# Changing a nanobody against a bacterial monooxygenase domain

The surface this nanobody covers combines a helical stretch with a nearby strand and loop, and mixes oily side chains with charged ones. It belongs to an antibiotic biosynthesis monooxygenase domain protein from Leadbettera azotonutricia.

Target: MKPCSCLLYLFSMLIRYNTAITLIRKDYMVKVIATNYLNPDKAKDAEPIFRELIAATRKEKGCIEYRLFKKNGEPGVYVFIEEWESQPILDKHMASEHFTRLIPQIDKFKIKDMGVQILEEFK

Starting nanobody: DVQLVESGGGLVQAGGSLRLSCAASGFTFSDFVDYWGRQAPGKGREWVSGISRDGDITAYASSVKGRFTISRDNAKNTLYLQMNNLKPEDTALYYCVKMSIRRSESSNILLFLTYWGQGTQVTVSS

The predicted pose of the binder on its target:
Amino acid sequence: MKPCSCLLYLFSMLIRYNTAITLIRKDYMVKVIATNYLNPDKAKDAEPIFRELIAATRKEKGCIEYRLFKKNGEPGVYVFIEEWESQPILDKHMASEHFTRLIPQIDKFKIKDMGVQILEEFK
Amino acid sequence: DVQLVESGGGLVQAGGSLRLSCAASGFTFSDFVDYWGRQAPGKGREWVSGISRDGDITAYASSVKGRFTISRDNAKNTLYLQMNNLKPEDTALYYCVKMSIRRSESSNILLFLTYWGQGTQVTVSS
Repeated sequence: MKPCSCLLYLFSMLIRYNTAITLIRKDYMVKVIATNYLNPDKAKDAEPIFRELIAATRKEKGCIEYRLFKKNGEPGVYVFIEEWESQPILDKHMASEHFTRLIPQIDKFKIKDMGVQILEEFK
Repeated sequence: DVQLVESGGGLVQAGGSLRLSCAASGFTFSDFVDYWGRQAPGKGREWVSGISRDGDITAYASSVKGRFTISRDNAKNTLYLQMNNLKPEDTALYYCVKMSIRRSESSNILLFLTYWGQGTQVTVSS
């Protein structure tokens, strides 16, 4: 039995019972830490780009948190702490006009690739 | 390594149409967004349009909305830009960009990688 076929069958059965409807409606929030490593000598020139990105991103439906921090003691290291209502909402953000326009403009300041950590809350 | 090759540019009269293609080749770990950008002579880069991996989310710059259509064919690993009702202001070098994710060998973090095409020239005469 193929996994996709089995999943569709189970999904159909769950819709017929109240507990399955509850499971279908469960949302998974997504927590993100994104670390940008910029040339310390040029990092201030990137800050207007970050400000524009932050302002546009905070207007997005489903953006719960979007904050940028300078890492103490490490010049040029900027850390985004983000929270999104769901993975599809995060995907929409990454396909947005502001993300796809602005993130590549940061590339000229980077000394290495941006690191991304996607986290699940421990409850 | 990933290579991006644009094609379909050329000279066209105002009001005309062109369809650009961006063929990706080489090894790609994964992608999540592709987009088209353009750069007119003596001007900065302008983002034109973006599309998600599955093609279900698209976005357009206001200057091209309603005239340009982005699409992708994942079986052919190819990105498209249909450009209709072209204007002299659309004259530019058009390039594609693929944004991808790769797992770091030294840690469990994900790395964003950006691949750039060389571009194809579009010239719109009045």

Every structure and effect on binding here is a computed guess, not a measurement. Numbering runs sequentially along each chain, with no antibody scheme. Changes are always to the binder, and each candidate is built from and compared with the running best.

## Ser52 to Met, Leu110 to Trp

In the presence of methionine in place of Ser52 and tryptophan in place of Leu110, predicted binding appears diminished. No reliable binding arrangement emerges. Ser52, in CDR2, only grazes target Ala95, while Leu110, in CDR3, rests on target Val116 and shares a backbone hydrogen bond with it. Either larger replacement could crowd its site.

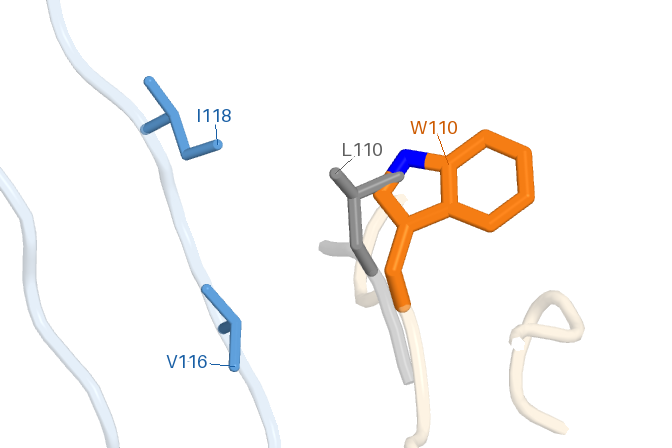
Tryptophan replacing Leu110 beside target Val116 and Ile118, with old side chains gray, new ones orange and target residues blue. The close-ups each come from a single predicted structure, whose polar contacts are dashed; the text goes by what most predictions agree on, which may be fewer bonds.

## Val33 to Ala

The predicted effect of alanine in place of Val33 is that binding gets stronger. This CDR1 position gives up target Met94 but keeps Ala95. Among other gains and losses, binder Met99 reaches target Thr100 and binder Leu110 reaches target Ile118, so the smaller side chain may let the surfaces settle differently. This becomes the running best.

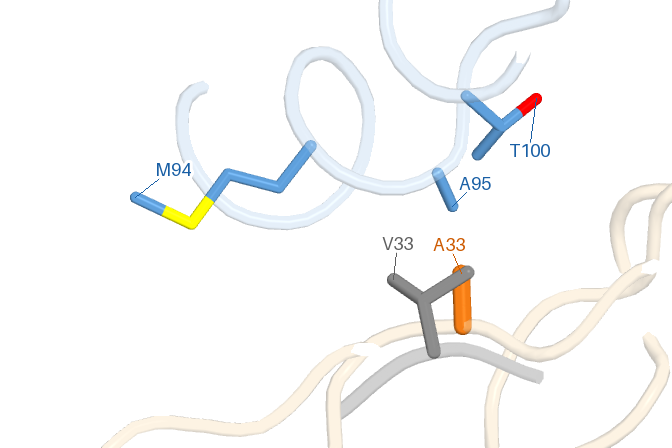
Alanine replacing Val33 near target Met94, Ala95 and Thr100.

## Ile109 to Leu, Phe112 to Trp

With leucine in place of Ile109 and tryptophan in place of Phe112, the complex is predicted to form less readily. Position 109 shifts from target Gly115 to Gln117. The tryptophan keeps Phe112's contacts with target Phe99 and Met114 and adds Met94 and Val116, but binder Met99 loses target Ile103. Extra bulk may come at a neighbor's expense.

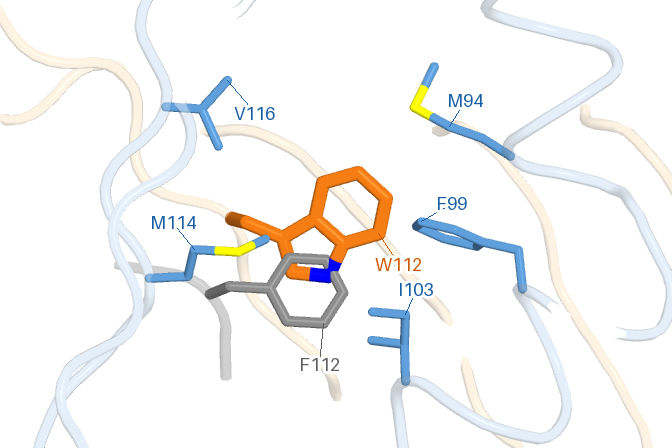
Tryptophan replacing Phe112 among target Met94, Phe99, Ile103, Met114 and Val116.

## Tyr35 to Phe, Phe112 to Tyr, Leu113 to Pro

What phenylalanine in place of Tyr35, tyrosine in place of Phe112 and proline in place of Leu113 do, basically, is reduce predicted binding. The nanobody docks differently: position 35 leaves target Thr100 and Pro104 for Ile15 and Leu23, and the other two land on target Leu8. Proline might disturb the backbone pairing next door, but no change is tested alone.

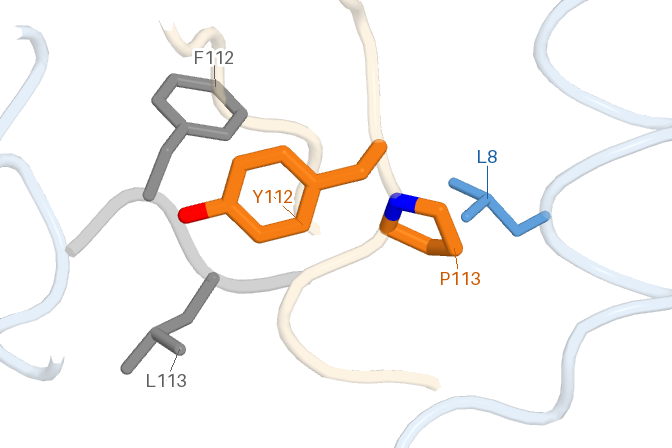
Tyrosine replacing Phe112 and proline replacing Leu113 near target Leu8, with the binders overlaid.

## Phe32 to Val

In the presence of valine in place of Phe32, predicted binding appears about the same. Both side chains lie against target Met94, suggesting that this CDR1 contact needs no aromatic ring. The running best keeps its phenylalanine.

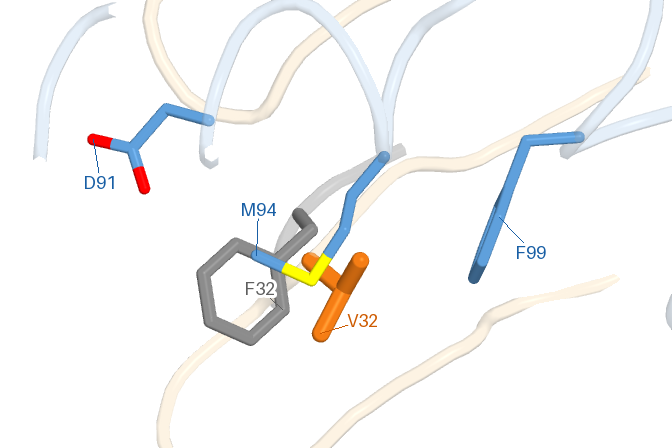
Valine replacing Phe32 near target Asp91, Met94 and Phe99.

## Ser52 to Val, Met99 to Leu, Thr114 to Asn

The expected effect of valine in place of Ser52, leucine in place of Met99 and asparagine in place of Thr114 is that binding gets much weaker. The model finds no convincing placement. Binder Met99 spans target Phe99, Thr100, Ile103 and Pro104, which a branched leucine may do less well. The other two start with only glancing contacts, yet could share the blame.

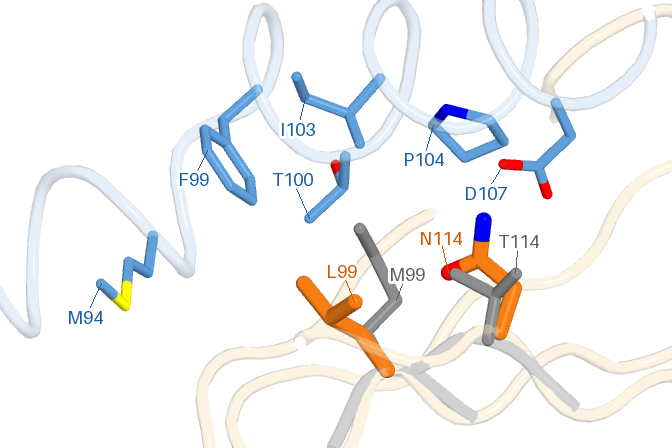
Leucine replacing Met99 and asparagine replacing Thr114, overlaid near target Phe99, Ile103, Pro104 and Asp107.

## Ser52 to Arg, Phe112 to His, Thr114 to His

With arginine in place of Ser52 and histidine in place of both Phe112 and Thr114, the complex is expected to form far less readily. Its geometry becomes uncertain. Histidine is a polar substitute for a ring lying on oily target Phe99 and Met114, and arginine may be too long for its site.

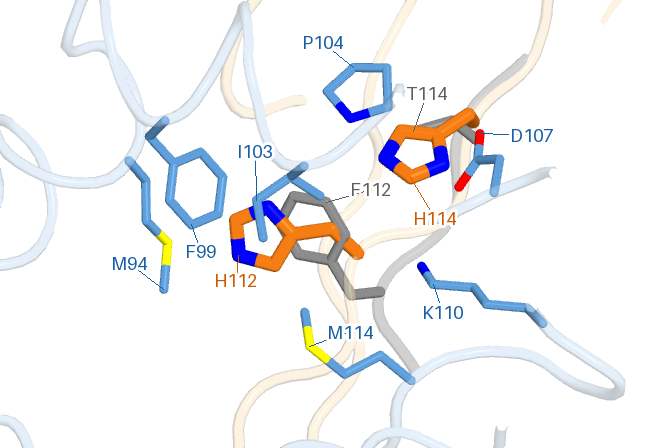
Histidines replacing Phe112 and Thr114, overlaid near target Phe99, Pro104, Asp107 and Met114.

## Ile109 to Thr, Phe112 to Tyr

What threonine in place of Ile109 and tyrosine in place of Phe112 do is lower predicted binding. The threonine loses target Gly115 and only brushes Val116 and Gln117, while binder Leu113 slips off target Asp113. The tyrosine retains phenylalanine's contacts, so the cost could be looser packing along the strand or a hydroxyl in oily surroundings.

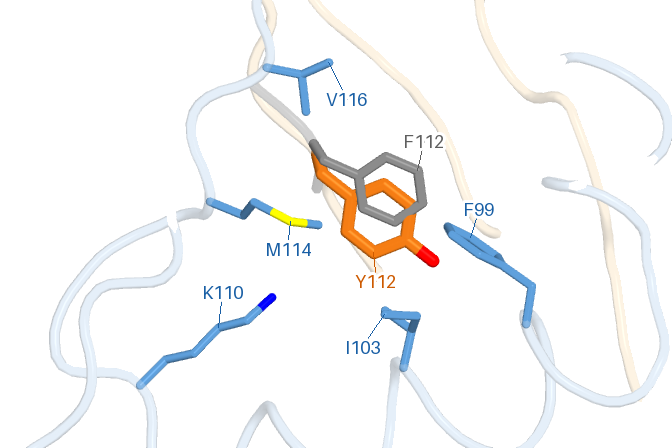
Tyrosine replacing Phe112 near target Phe99, Ile103, Met114 and Val116.

## Ile57 to Gln

In the presence of glutamine in place of Ile57, modelled binding appears essentially unaffected. Either residue at this CDR2 position leans on target Lys92, whose greasy stem and charged tip plausibly suit both. The change is not kept.

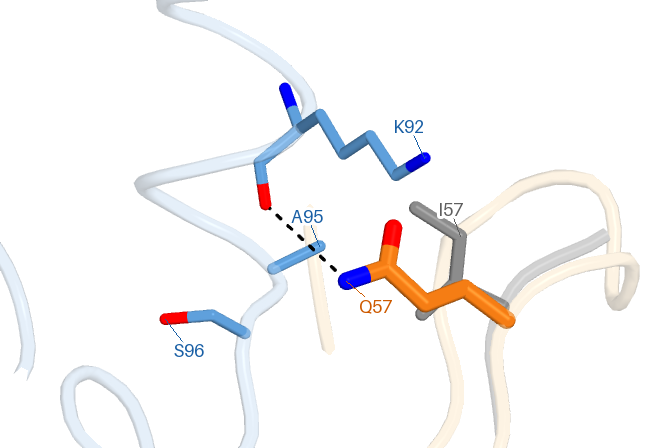
Glutamine replacing Ile57 near target Lys92, Ala95 and Ser96.

## Phe32 to Val, Ile57 to Tyr

The computed effect of valine in place of Phe32 and tyrosine in place of Ile57 is that binding gets neither stronger nor weaker. They keep their respective partners, target Met94 and Lys92. Binder Arg53 gains a salt bridge to target Asp91, perhaps offset by binder Met99 losing target Ile103. The running best stands.

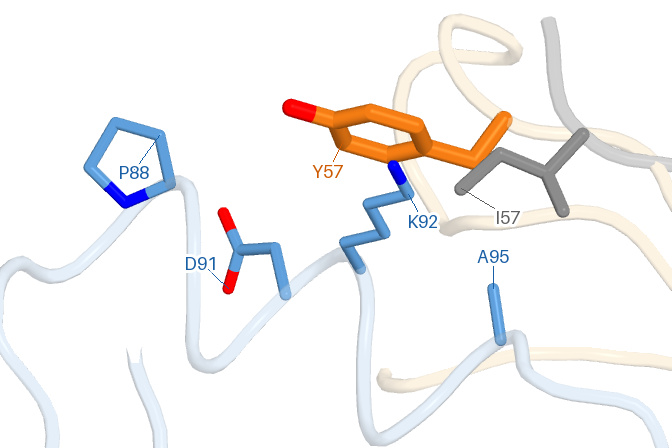
Tyrosine replacing Ile57 near target Pro88, Asp91, Lys92 and Ala95.

## Tyr35 to Asn, Ser52 to Arg

With asparagine in place of Tyr35 and arginine in place of Ser52, the complex is predicted to form much less readily. No dependable docking remains. Asparagine is probably too short to cover target Thr100 and Pro104 as the ring does. However, every candidate that enlarges Ser52 has lost its placement, so that change is also suspect.

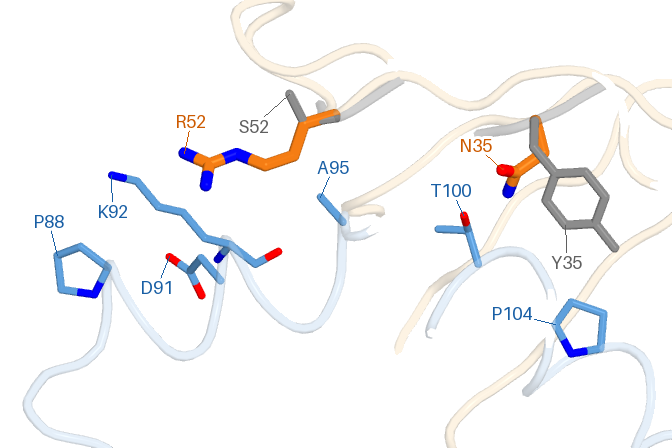
Arginine replacing Ser52 and asparagine replacing Tyr35, overlaid near target Asp91, Ala95, Thr100 and Pro104.

## Leu110 to Tyr, Leu113 to Phe

What tyrosine in place of Leu110 and phenylalanine in place of Leu113 do is weaken predicted binding. The model cannot place this binder with confidence. The leucines sit against target Val116 and Ile118, and target Asp113, respectively. As with tryptophan earlier, a ring at 110 may be too bulky to let the backbones pair.

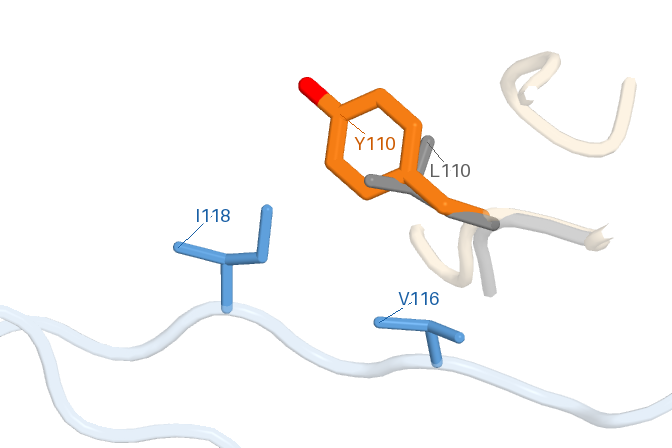
Tyrosine replacing Leu110 beside target Val116 and Ile118.

## Leu111 to Phe, Phe112 to Asp

In the presence of phenylalanine in place of Leu111 and aspartate in place of Phe112, predicted binding appears greatly diminished. The docking is again unresolved. Leu111 hardly meets target Met114, so the likelier cause is aspartate, which would press a charge against oily target Phe99 and Met114.

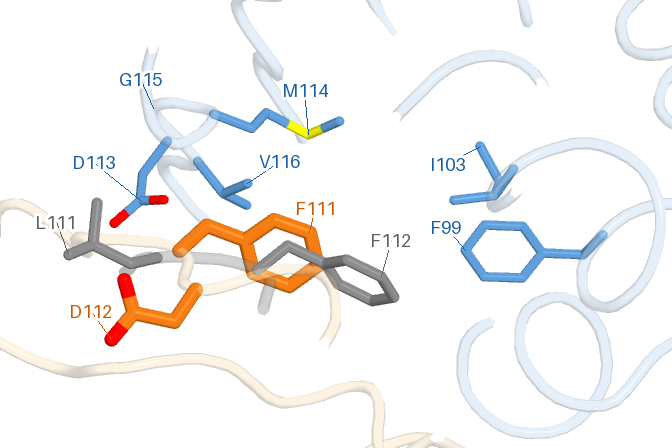
Aspartate replacing Phe112 and phenylalanine replacing Leu111 near target Phe99, Asp113, Met114 and Val116.

## Phe32 to Val, Ile57 to Tyr, Ile101 to Phe

The likely effect of valine in place of Phe32, tyrosine in place of Ile57 and phenylalanine in place of Ile101 is that predicted binding gets much stronger. The first two made little difference as a pair, which points to the third. Ile101, in CDR3, has no consistent partner, whereas phenylalanine reaches target Met94 and Val116, apparently filling an oily gap between helix and strand.

Val32 stays on target Met94, Tyr57 touches target Ala95 as well as Lys92, and binder Arg53 again pairs with target Asp91. All three changes enter the running best.

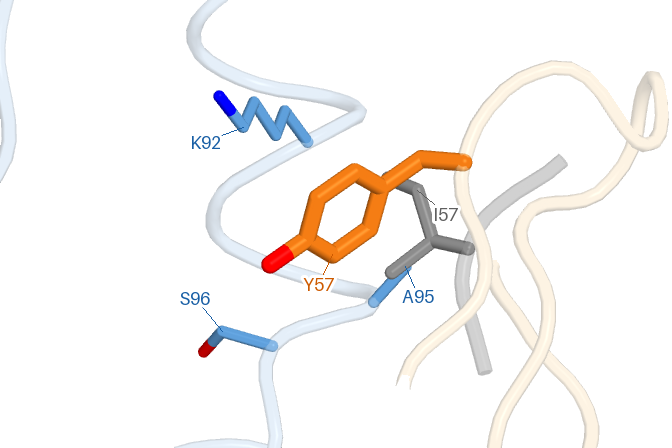
Tyrosine replacing Ile57 near target Lys92, Ala95 and Ser96.

## Arg53 to Lys, Phe112 to Leu

With lysine in place of Arg53 and leucine in place of Phe112, the complex is predicted to form more readily. Lysine preserves the salt bridge to target Asp91. Leucine loses target Ile103 but keeps Phe99, Met114 and the backbone hydrogen bond to Met114. The contacts don't explain the gain, though leucine may fit more comfortably now that binder Phe101 is present. Both changes carry forward.

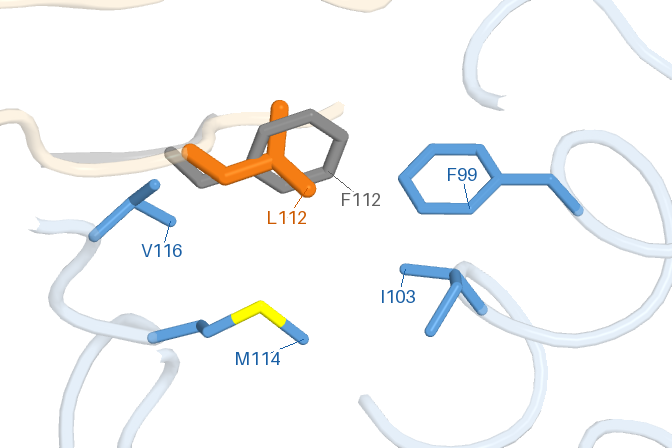
Leucine replacing Phe112 among target Phe99, Ile103, Met114 and Val116, with the binders overlaid.

## Phe29 to Tyr, Leu112 to Phe

What tyrosine in place of Phe29 and phenylalanine in place of Leu112 do is reduce expected binding. Position 29, in CDR1, has no lasting target contact either way. The restored ring at 112 regains target Ile103, but binder Thr114 loses target Pro104. This supports leucine at 112, although an indirect effect of Tyr29 remains possible.

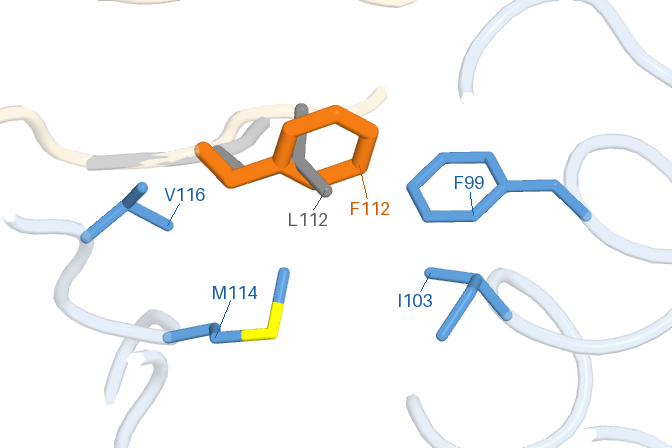
Phenylalanine replacing Leu112 among target Phe99, Ile103, Met114 and Val116.

## Thr114 to Arg

In the presence of arginine in place of Thr114, predicted binding appears diminished. Arginine keeps target Pro104 and forms a salt bridge with Asp107, but also approaches the positive target Lys110. Binder Met99 loses target Ile103 and Pro104, and binder Trp116 loses Pro104 too. Repulsion and disturbed packing probably outweigh the new charge pair, and threonine stays.

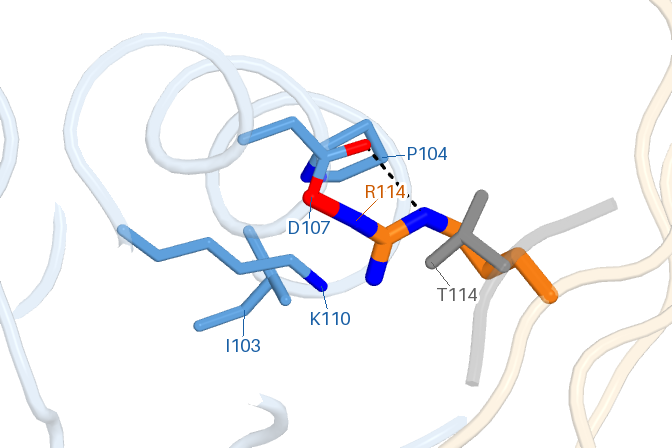
Arginine replacing Thr114 near target Ile103, Pro104, Asp107 and Lys110.

## What this target wants

The best design overall carries Val32, Ala33, Lys53, Tyr57, Phe101 and Leu112. It is predicted to bind far better than the start, with a confidently modelled interface.

Final nanobody: DVQLVESGGGLVQAGGSLRLSCAASGFTFSDVADYWGRQAPGKGREWVSGISKDGDYTAYASSVKGRFTISRDNAKNTLYLQMNNLKPEDTALYYCVKMSFRRSESSNILLLLTYWGQGTQVTVSS

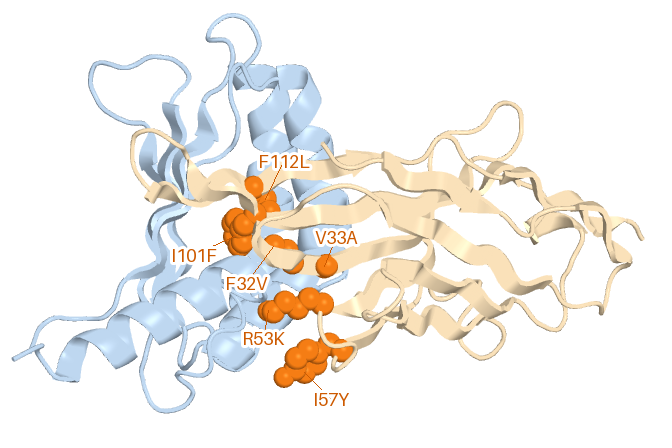
The final complex, with the target pale blue, the binder pale orange and side chains that differ from the start as orange spheres.

The predictions favor well-fitted oily side chains in the binder's CDR3: phenylalanine at 101 between target Met94 and Val116, methionine at 99 along the helix, and leucines at 110 and 112, whose backbones pair with target Val116 and Met114.

Around that core, they favor a small alanine at binder position 33 against target Ala95 and retain a positive residue at 53 facing target Asp91. Binder Tyr35 and framework Trp47 both meet target Thr100, while binder Thr114 and Trp116 cover target Pro104. Binder positions 32 and 57 tolerate some variety.

The predictions argue against arginine at binder position 114. Less certainly, because these changes come in combinations, they also discourage enlarging Ser52, putting rings at 110, and placing polar, charged or oversized side chains at 112.